Reading the interface between a minibinder and a small fungal protein

The starting design is a 64-residue minibinder that lies along the strands and loops of its target, a small secreted protein from the leotiomyceta fungi. Every structure and binding effect described here is computed, not measured.

Target: MYFSKNTIFALVASVGLVSAALPKANEYQSHDCSGNLNYGHHAFDLHMVTMDDSSHSVYQAGTGWYLFEGKTGNGGRCEGEILGTVISGTSNCLDLDNTFPGKRIRCLCNPLIGANTNGINSCQYA

Starting binder: MFTDAELLENFFRNTKTGEIVQVLSFLLRDDRGRRWLLVMRIDNKVATGQPEDEFAREFVPHFQ

Backbone model:
């Protein structure tokens, strides 16, 4: 099979962009994202990711997240109070229990999924 | 007290422990009216919350 320089660059660039850009929210039972993965969430179209009650930290990457106190149930939607945000372009472990006094992060919402062209935030209108 | 720009644009060092941190974002105010900061330790990249007034007493800007 014959490759041109342009084909090789396009393939490398596509792979690099995909691996660096995908939203991630991997849950752990520890408070510091150590130990075995509890639940993995890593996909282009992650919108709302509910935290299992046995999870105590989440490794986030690939997008910005609104940090919700509530969830409608596992696999459901974010609800209740927005405790804060994580800006796109960072990757780190979030301690779900020790971020705000008396409250726990129960759901991460990616505002870029489901946003309309008028900029209405998909995490706050649903 | 640091400005929001200073908080977000600088690394900070704990004056007692030498711990280096970054402020990632702002959180809600607690029942005592204190705003909380989302603070990440650089050594392990784990983020937790801390009241802004406590942060300002414990940390100074860290320049390279």
């Amino acid at each position: 099979m014959y490759f041109s320089k342009n084909t090789i660059f396009a393939l490398v660039a596509s792979v690099g962009l995909v691996s660096a850009a995908l939203p991630k929210a991997n849950e752990y039972q520890s408070h510091d994202c150590s130990g075995n993965l509890n639940y993995g969430h890593h996909a282009f179209d992650l919108h709302m990711v509910t935290m299992d009650d046995s999870s105590h930290s989440v490794y986030q990457a690939g997008t910005g997240w609104y940090l919700f106190e509530g969830k409608t149930g596992n696999g459901g939607r974010c609800e209740g109070e927005i405790l804060g945000t994580v800006i796109s372009g960072t990757s780190n472990c979030l301690d779900l229990d020790n971020t705000f006094p008396g409250k726990r992060i129960r759901c991460l919402c990616n505002p870029l999924i489901g946003a309309n062209t008028n900029g209405i935030n998909s995490c706050q209108y649903a | 007290m640091f400005t929001d720009a200073e908080l977000l644009e600088n690394f900070f060092r704990n004056t007692k422990t030498g711990e280096i941190v970054q402020v990632l974002s702002f959180l809600l105010r607690d029942d005592r009216g204190r705003r909380w900061l989302l603070v990440m330790r650089i050594d392990n990249k784990v983020a937790t919350g801390q009241p802004e007034d406590e942060f300002a007493r414990e940390f100074v800007p860290h320049f390279q």

The binder's fourth strand pairs with the target backbone through K45, A47 and G49, which hydrogen-bond to target C93, D95 and N98. Its second strand bonds to target T85 and L83. Between them, the third strand sets W36, L38 and M40 against target F100 and P101, L94 and N92, respectively.

Substitutions always refer to the binder. Each variant is made from, and compared with, the template, meaning the best design so far.

Q: Binder S25, in the second strand, hydrogen-bonds to the backbone of target T85. Would you predict that S25K makes a better or a worse binder?

A: A much worse one, with no reliable placement on the target. Lysine is probably too long to reproduce serine's close bond to the backbone.

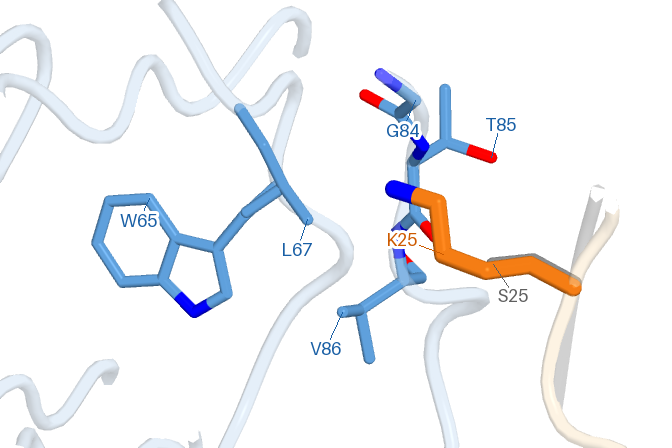
S25K near target T85 and V86, with the old side chain gray, the new one orange and target residues blue. Dashes in these pictures mark polar contacts in a single prediction; the text follows the consensus of the predictions, so the two can differ.

Q: Binder L28 rests against target E81, L83 and F100 and pairs with the L83 backbone, while V46 lies against target D32 and C93. Does the L28F, V46T variant lose predicted affinity?

A: Yes, a great deal, and its pose becomes uncertain. The ring may crowd its site, or threonine's hydroxyl may suit C93 poorly; the two effects cannot be separated.

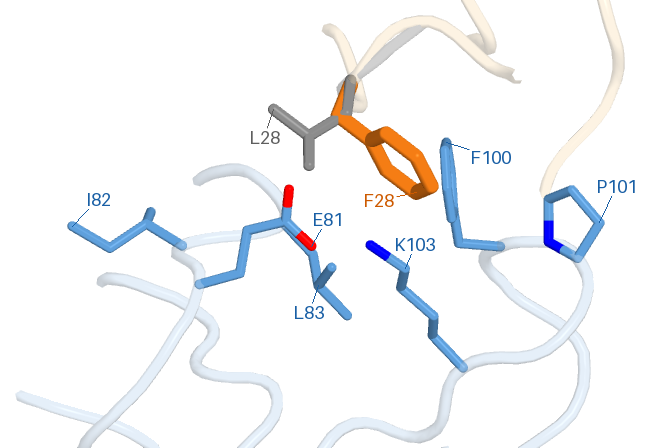
L28F beside target E81, L83 and F100.

Q: Binder M40, in the third strand, leans on target N92. Is the binder predicted to be worse than the template after M40V?

A: No, it is predicted to bind better, and becomes the template. Valine only grazes N92, binder L38 leaves target L94, and binder K45 loses a hydrogen bond to the target S91 backbone. Valine generally favors strands, but the contacts do not explain the gain.

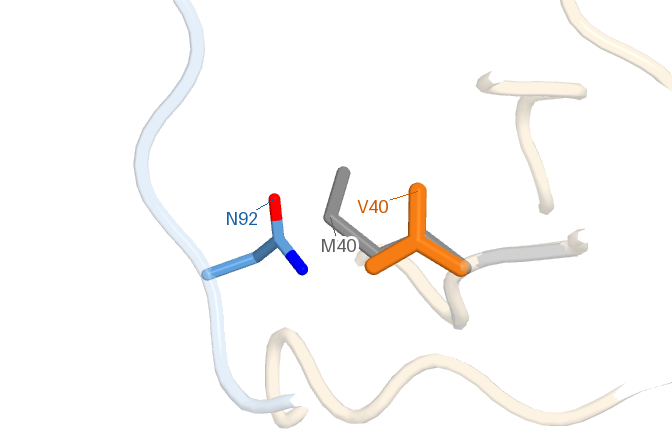
M40V next to target N92.

Q: Binder L8, in the helix, and Q22, in the second strand, have no lasting target contact; L24 brushes target T90 and N92. Is L8E with Q22F and L24V a predicted gain, loss or neutral change?

A: A large loss, with no dependable pose. Little direct contact is at stake, so one possibility is that charging a hydrophobic helix position disturbs the binder's fold.

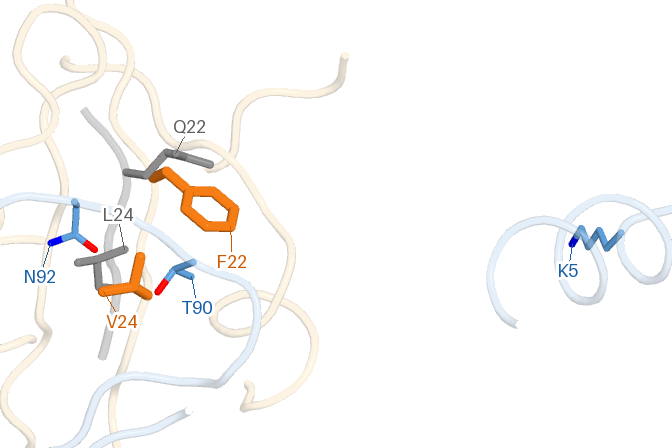
L24V and Q22F with target K5, T90 and N92.

Q: Binder V46, in the fourth strand, touches target D32 and C93, while Q64, at the chain's end, makes no regular contact. Is the V46E, Q64R variant expected to bind worse?

A: Yes, far worse, and it finds no settled position. Glutamate could be repelled by the acidic D32, although Q64R may contribute.

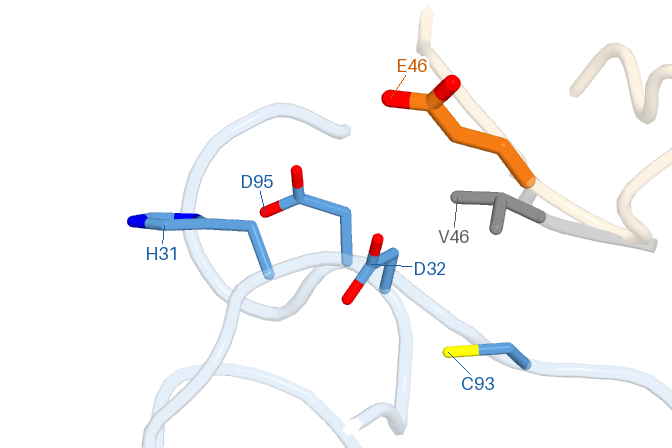
V46E among target H31, D32, C93 and D95.

Q: Binder L24 skims target T90 and N92, L28 meets target E81, L83 and F100, and loop residue H62 has no stable contact. Do L24H, L28M and H62V make a better or a worse binder in the model?

A: A much worse one, whose placement is unclear. Methionine keeps position 28 hydrophobic and histidine makes 24 more polar, but no single substitution can be blamed.

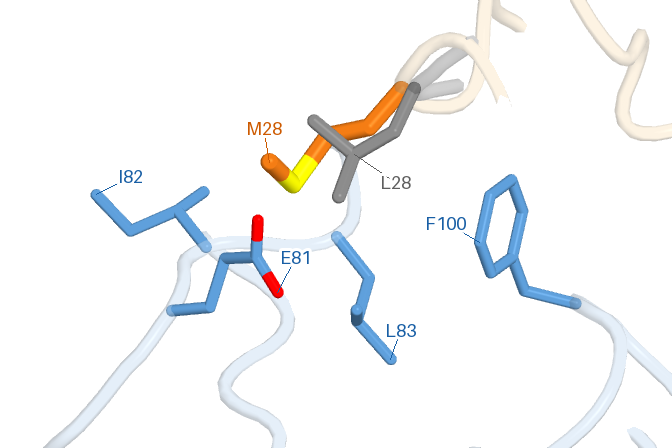
L28M near target E81, L83 and F100.

Q: Binder T48, in the fourth strand, sits against target D95 and N98. Does T48R cost predicted affinity?

A: Yes, heavily, and no trustworthy pose remains. Arginine looks like a natural partner for D95, yet a nearby opposite charge is not enough in this template. Losing threonine's preference for strands may matter.

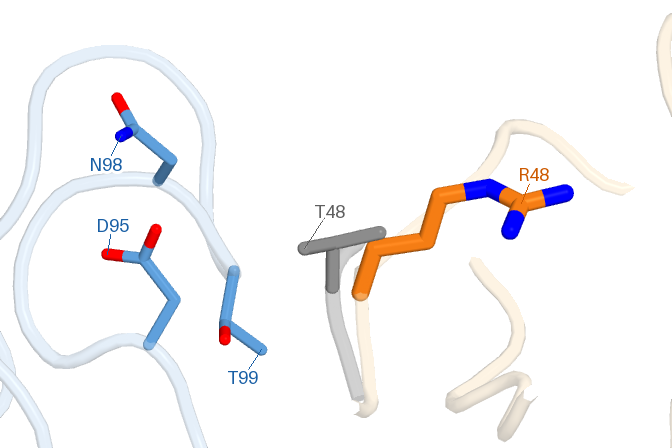
T48R with target D95, N98 and T99.

Q: Binder A47 forms backbone hydrogen bonds with target C93 and D95. After A47S, is the binder computed to be worse than the template?

A: Yes, far worse. Serine keeps the pairing and adds hydrogen bonds to target N92 and the C93 backbone, while binder L38 regains target L94. These contacts do not explain the drop; perhaps shielding the hydroxyl from water costs more than its bonds repay.

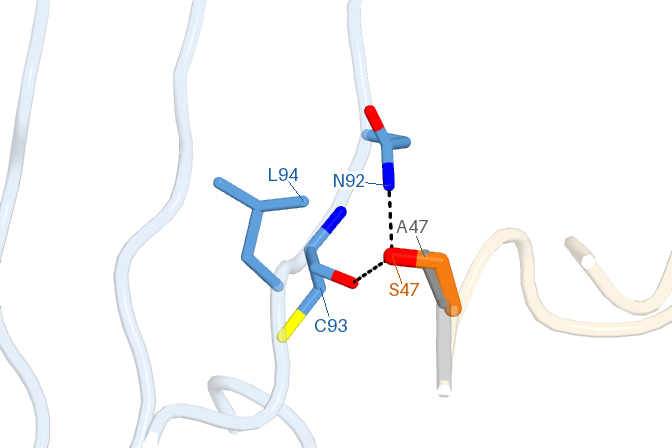
A47S beside target N92, C93 and L94.

Q: Binder D30, in the second strand, lightly touches target F100 and P101. How would you label D30N for predicted binding: gain, loss or neutral?

A: Loss, and a large one, leaving the pose in doubt. Asparagine has nearly the same shape, so aspartate's charge or hydrogen bonding probably matters, possibly within the binder itself.

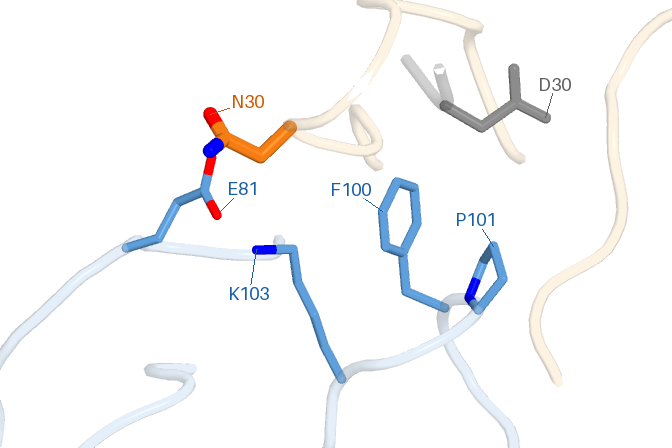
D30N near target F100, P101 and K103.

Q: Binder D30 grazes target F100 and P101, and V46 lies against target D32 and C93. Is the D30F, V46K variant going to bind worse in the prediction?

A: Yes, much worse, with no convincing pose. A ring near F100 and a positive charge near D32 both sound complementary, but they remove an aspartate and a compact valine that may each be needed.

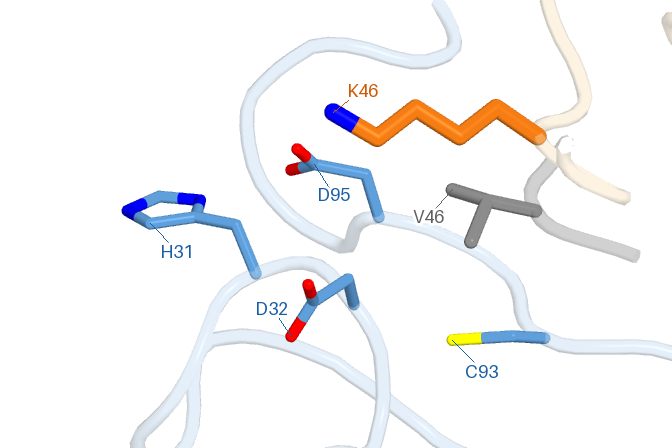
V46K with target H31, D32, C93 and D95.

Q: Neither binder L7, in the helix, nor F63, in the terminal loop, keeps contact with the target. Should we expect a better or a worse binder from L7Q with F63R?

A: A far worse one, which cannot be placed with confidence. Both substitutions replace hydrophobic residues with polar ones, which could weaken the core supporting the binding strands.

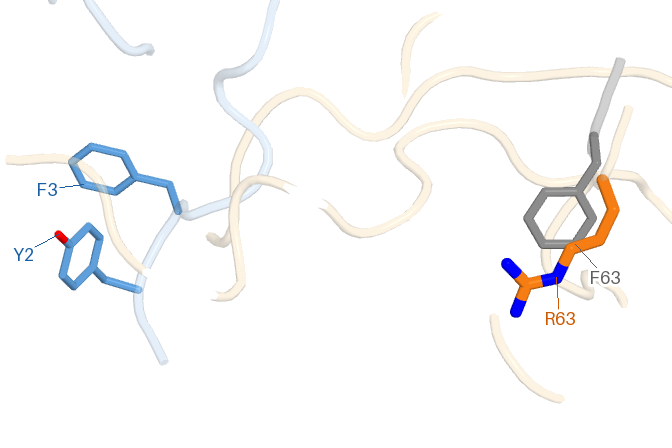
F63R with target Y2 and F3.

Q: Binder Q22 has no persistent contact, R29 brushes target F100, and L38, in the third strand, now rests on target T99. Does the Q22M, R29K, L38A variant lose modelled affinity?

A: Yes, sharply, and the pose is unresolved. Trimming leucine to alanine plausibly leaves a gap at the interface, though this variant does not isolate that effect.

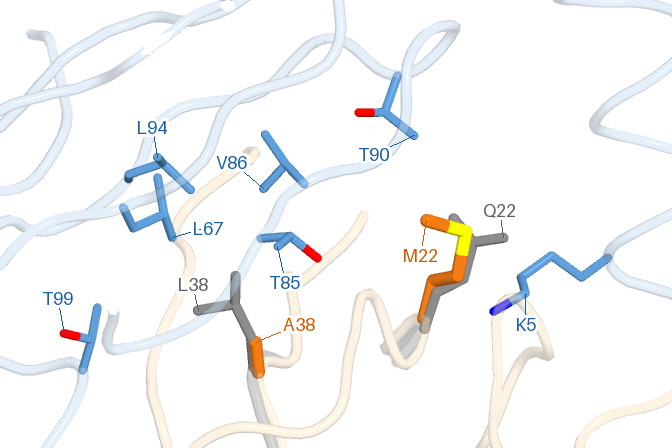
L38A and Q22M with target K5, T90, L94 and T99.

Q: Binder W36, in the third strand, covers target F100 and P101, while Q64 holds no contact. Is the binder predicted to be worse than the template after W36Y and Q64R?

A: Yes, far worse, without a secure placement. Tyrosine offers less surface to this hydrophobic pair, but Q64R has now appeared in two poor variants and may share responsibility.

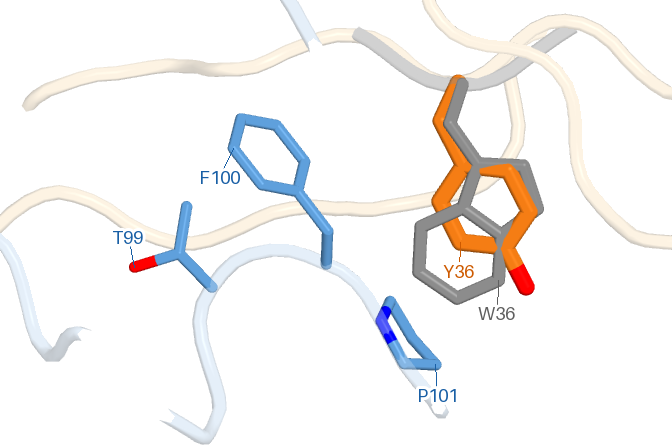
W36Y beside target T99, F100 and P101.

Q: Binder V46 contacts target D32 and C93. Is V46D alone a gain, a loss or neutral for computed binding?

A: A large loss, with an uncertain pose. Aspartate suits strands poorly and brings like charge toward D32. Since variants carrying threonine, glutamate and lysine here also fare badly, the common cause may be the loss of a nonpolar side chain.

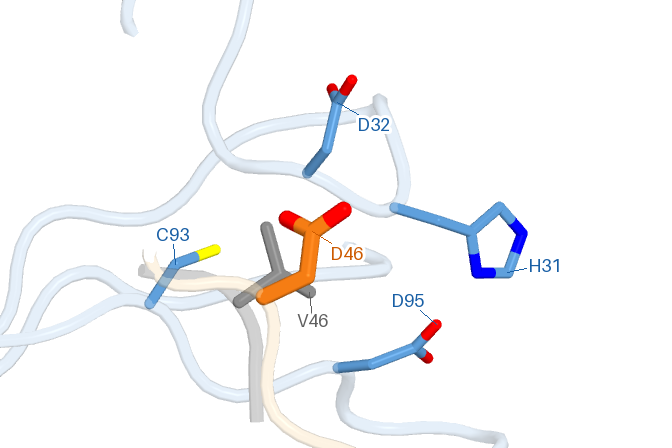
V46D among target H31, D32, C93 and D95.

Q: Binder E9, in the helix, just reaches target N6, and L28 fits against target E81, L83 and F100. Is the E9V, L28I variant expected to bind worse?

A: Yes, by a wide margin, and no clear pose emerges. Isoleucine branches closer to the backbone and may hinder pairing with L83, or valine may weaken the helix.

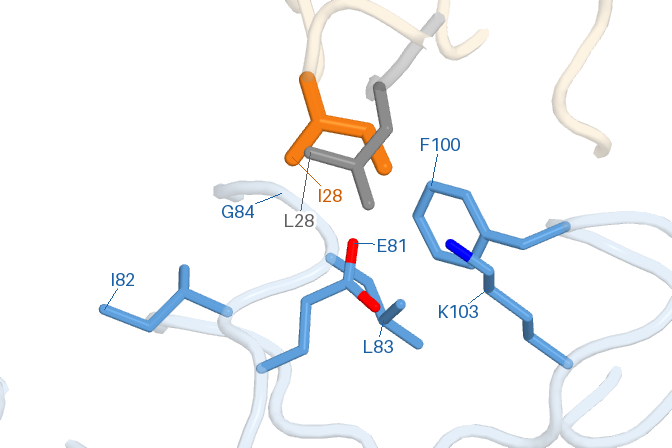
L28I near target E81, L83 and F100.

Q: Binder G49 shares a backbone hydrogen bond with target N98, and F63 has no steady partner on the target. Do G49N and F63Y give a better or a worse predicted binder?

A: A much worse one, with an unreliable pose. Glycine may allow a close approach or bend that asparagine hinders, though F63Y remains a possible cause.

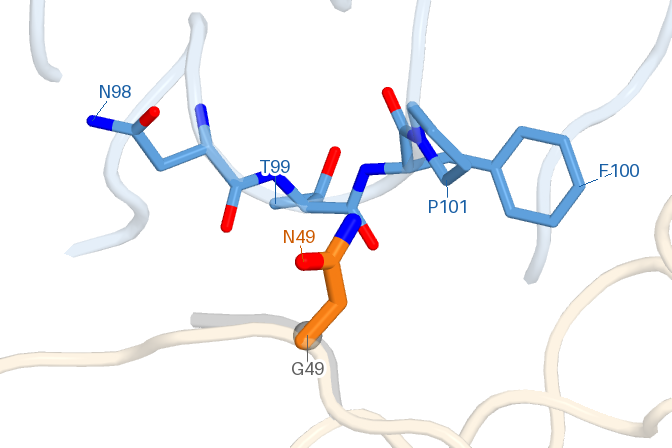
G49N beside target N98, T99 and F100.

Q: Binder L28 touches target E81, L83 and F100, and its neighbor R29 skims F100. Does the L28N, R29Y variant lose predicted affinity?

A: No, it gains predicted affinity and becomes the template. Asparagine hydrogen-bonds to E81 while keeping the L83 backbone pairing and its contacts with L83 and F100. Tyrosine still only skims F100. Binder S25, L27 and L38 pick up target I87, F100 and L94, respectively, while binder K45 leaves target N92. A polar partner for E81 plausibly helps, but tyrosine's share is unknown.

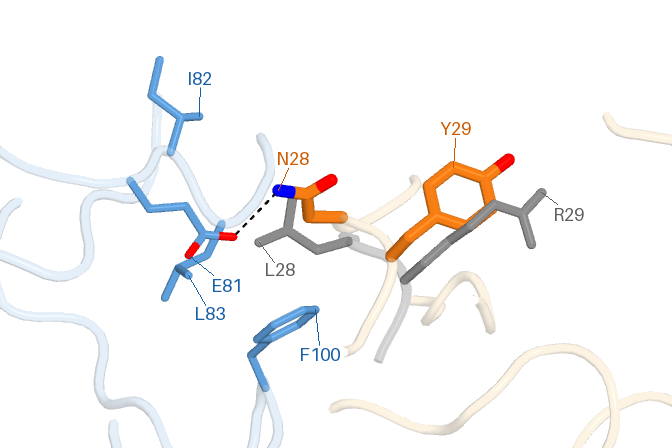
L28N and R29Y with target E81, L83 and F100.

Q: Binder S25 bonds to the target T85 backbone and touches I87, Y29 grazes target F100, and G49 pairs with target N98. After S25Y, Y29F and G49N, is the modelled binder worse than the template?

A: Yes, far worse, with no credible placement. Two small interface residues grow at once. Both positions also grew in earlier poor variants, suggesting limited room, although Y29F is not tested separately.

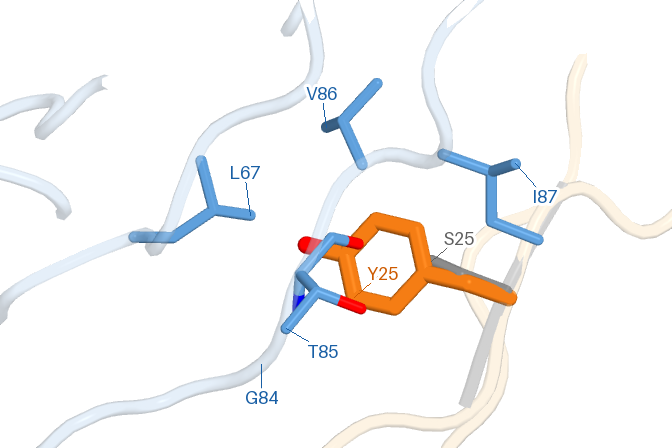
S25Y near target T85, V86 and I87.

Q: Binder N28 hydrogen-bonds to target E81 and touches L83 and F100, V40 grazes target N92, and T48 lies against target D95 and N98. Would you label N28K with V40M and T48R a predicted gain, loss or neutral change?

A: Gain, and this variant becomes the template. K28 forms a salt bridge with E81 and keeps its other contacts. R48 bridges to D95 while still touching N98, and M40 again leans on N92. Binder D30 settles against target F100 as binder L27 leaves it.

Matching two acidic residues with positive charges is a plausible reason, but no substitution earns the credit alone. T48R by itself was strongly unfavorable, and V40M reverses an earlier gain, so their effects may depend on the surrounding sequence.

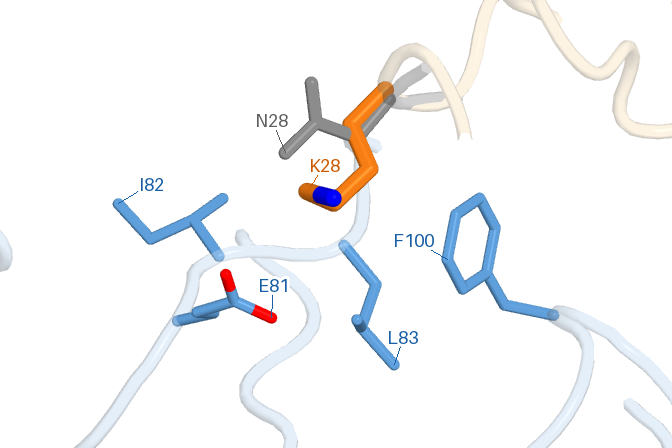
N28K beside target E81, L83 and F100.

That variant is the best design overall. It differs from the start by L28K, R29Y and T48R, has a confidently modelled interface, and is predicted to bind far better.

Final binder: MFTDAELLENFFRNTKTGEIVQVLSFLKYDDRGRRWLLVMRIDNKVARGQPEDEFAREFVPHFQ

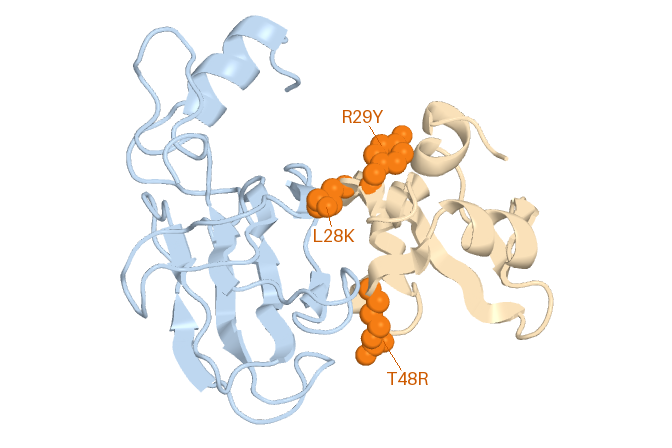
The final complex, with the target pale blue, the binder pale orange and side chains that differ from the start as orange spheres.

The predictions favor a binder that pairs its backbone with two stretches of this target: position 28 with L83, and positions 45, 47 and 49 with C93, D95 and N98. They favor small residues along these edges, with serine at 25 bonding to target T85, alanine at 47 and probably glycine at 49.

The best design's hydrophobic contacts come from binder L27 against target L83 and T99, W36 against F100 and P101, L38 against L94, and V46 against C93. Position 40, facing target N92, accepts valine or methionine depending on context, and position 30 prefers aspartate. Position 28 does well with a polar or positive partner for target E81, seen only alongside Y29. Arginine at 48, facing target D95, is favored only together with the other final substitutions.

The predictions argue against bulk at 25, polar or charged residues at 46, a hydroxyl at 47 and removing the charge at 30. More tentatively, they discourage shrinking 36 or 38 and putting polar residues in place of hydrophobic ones that may hold the binder together.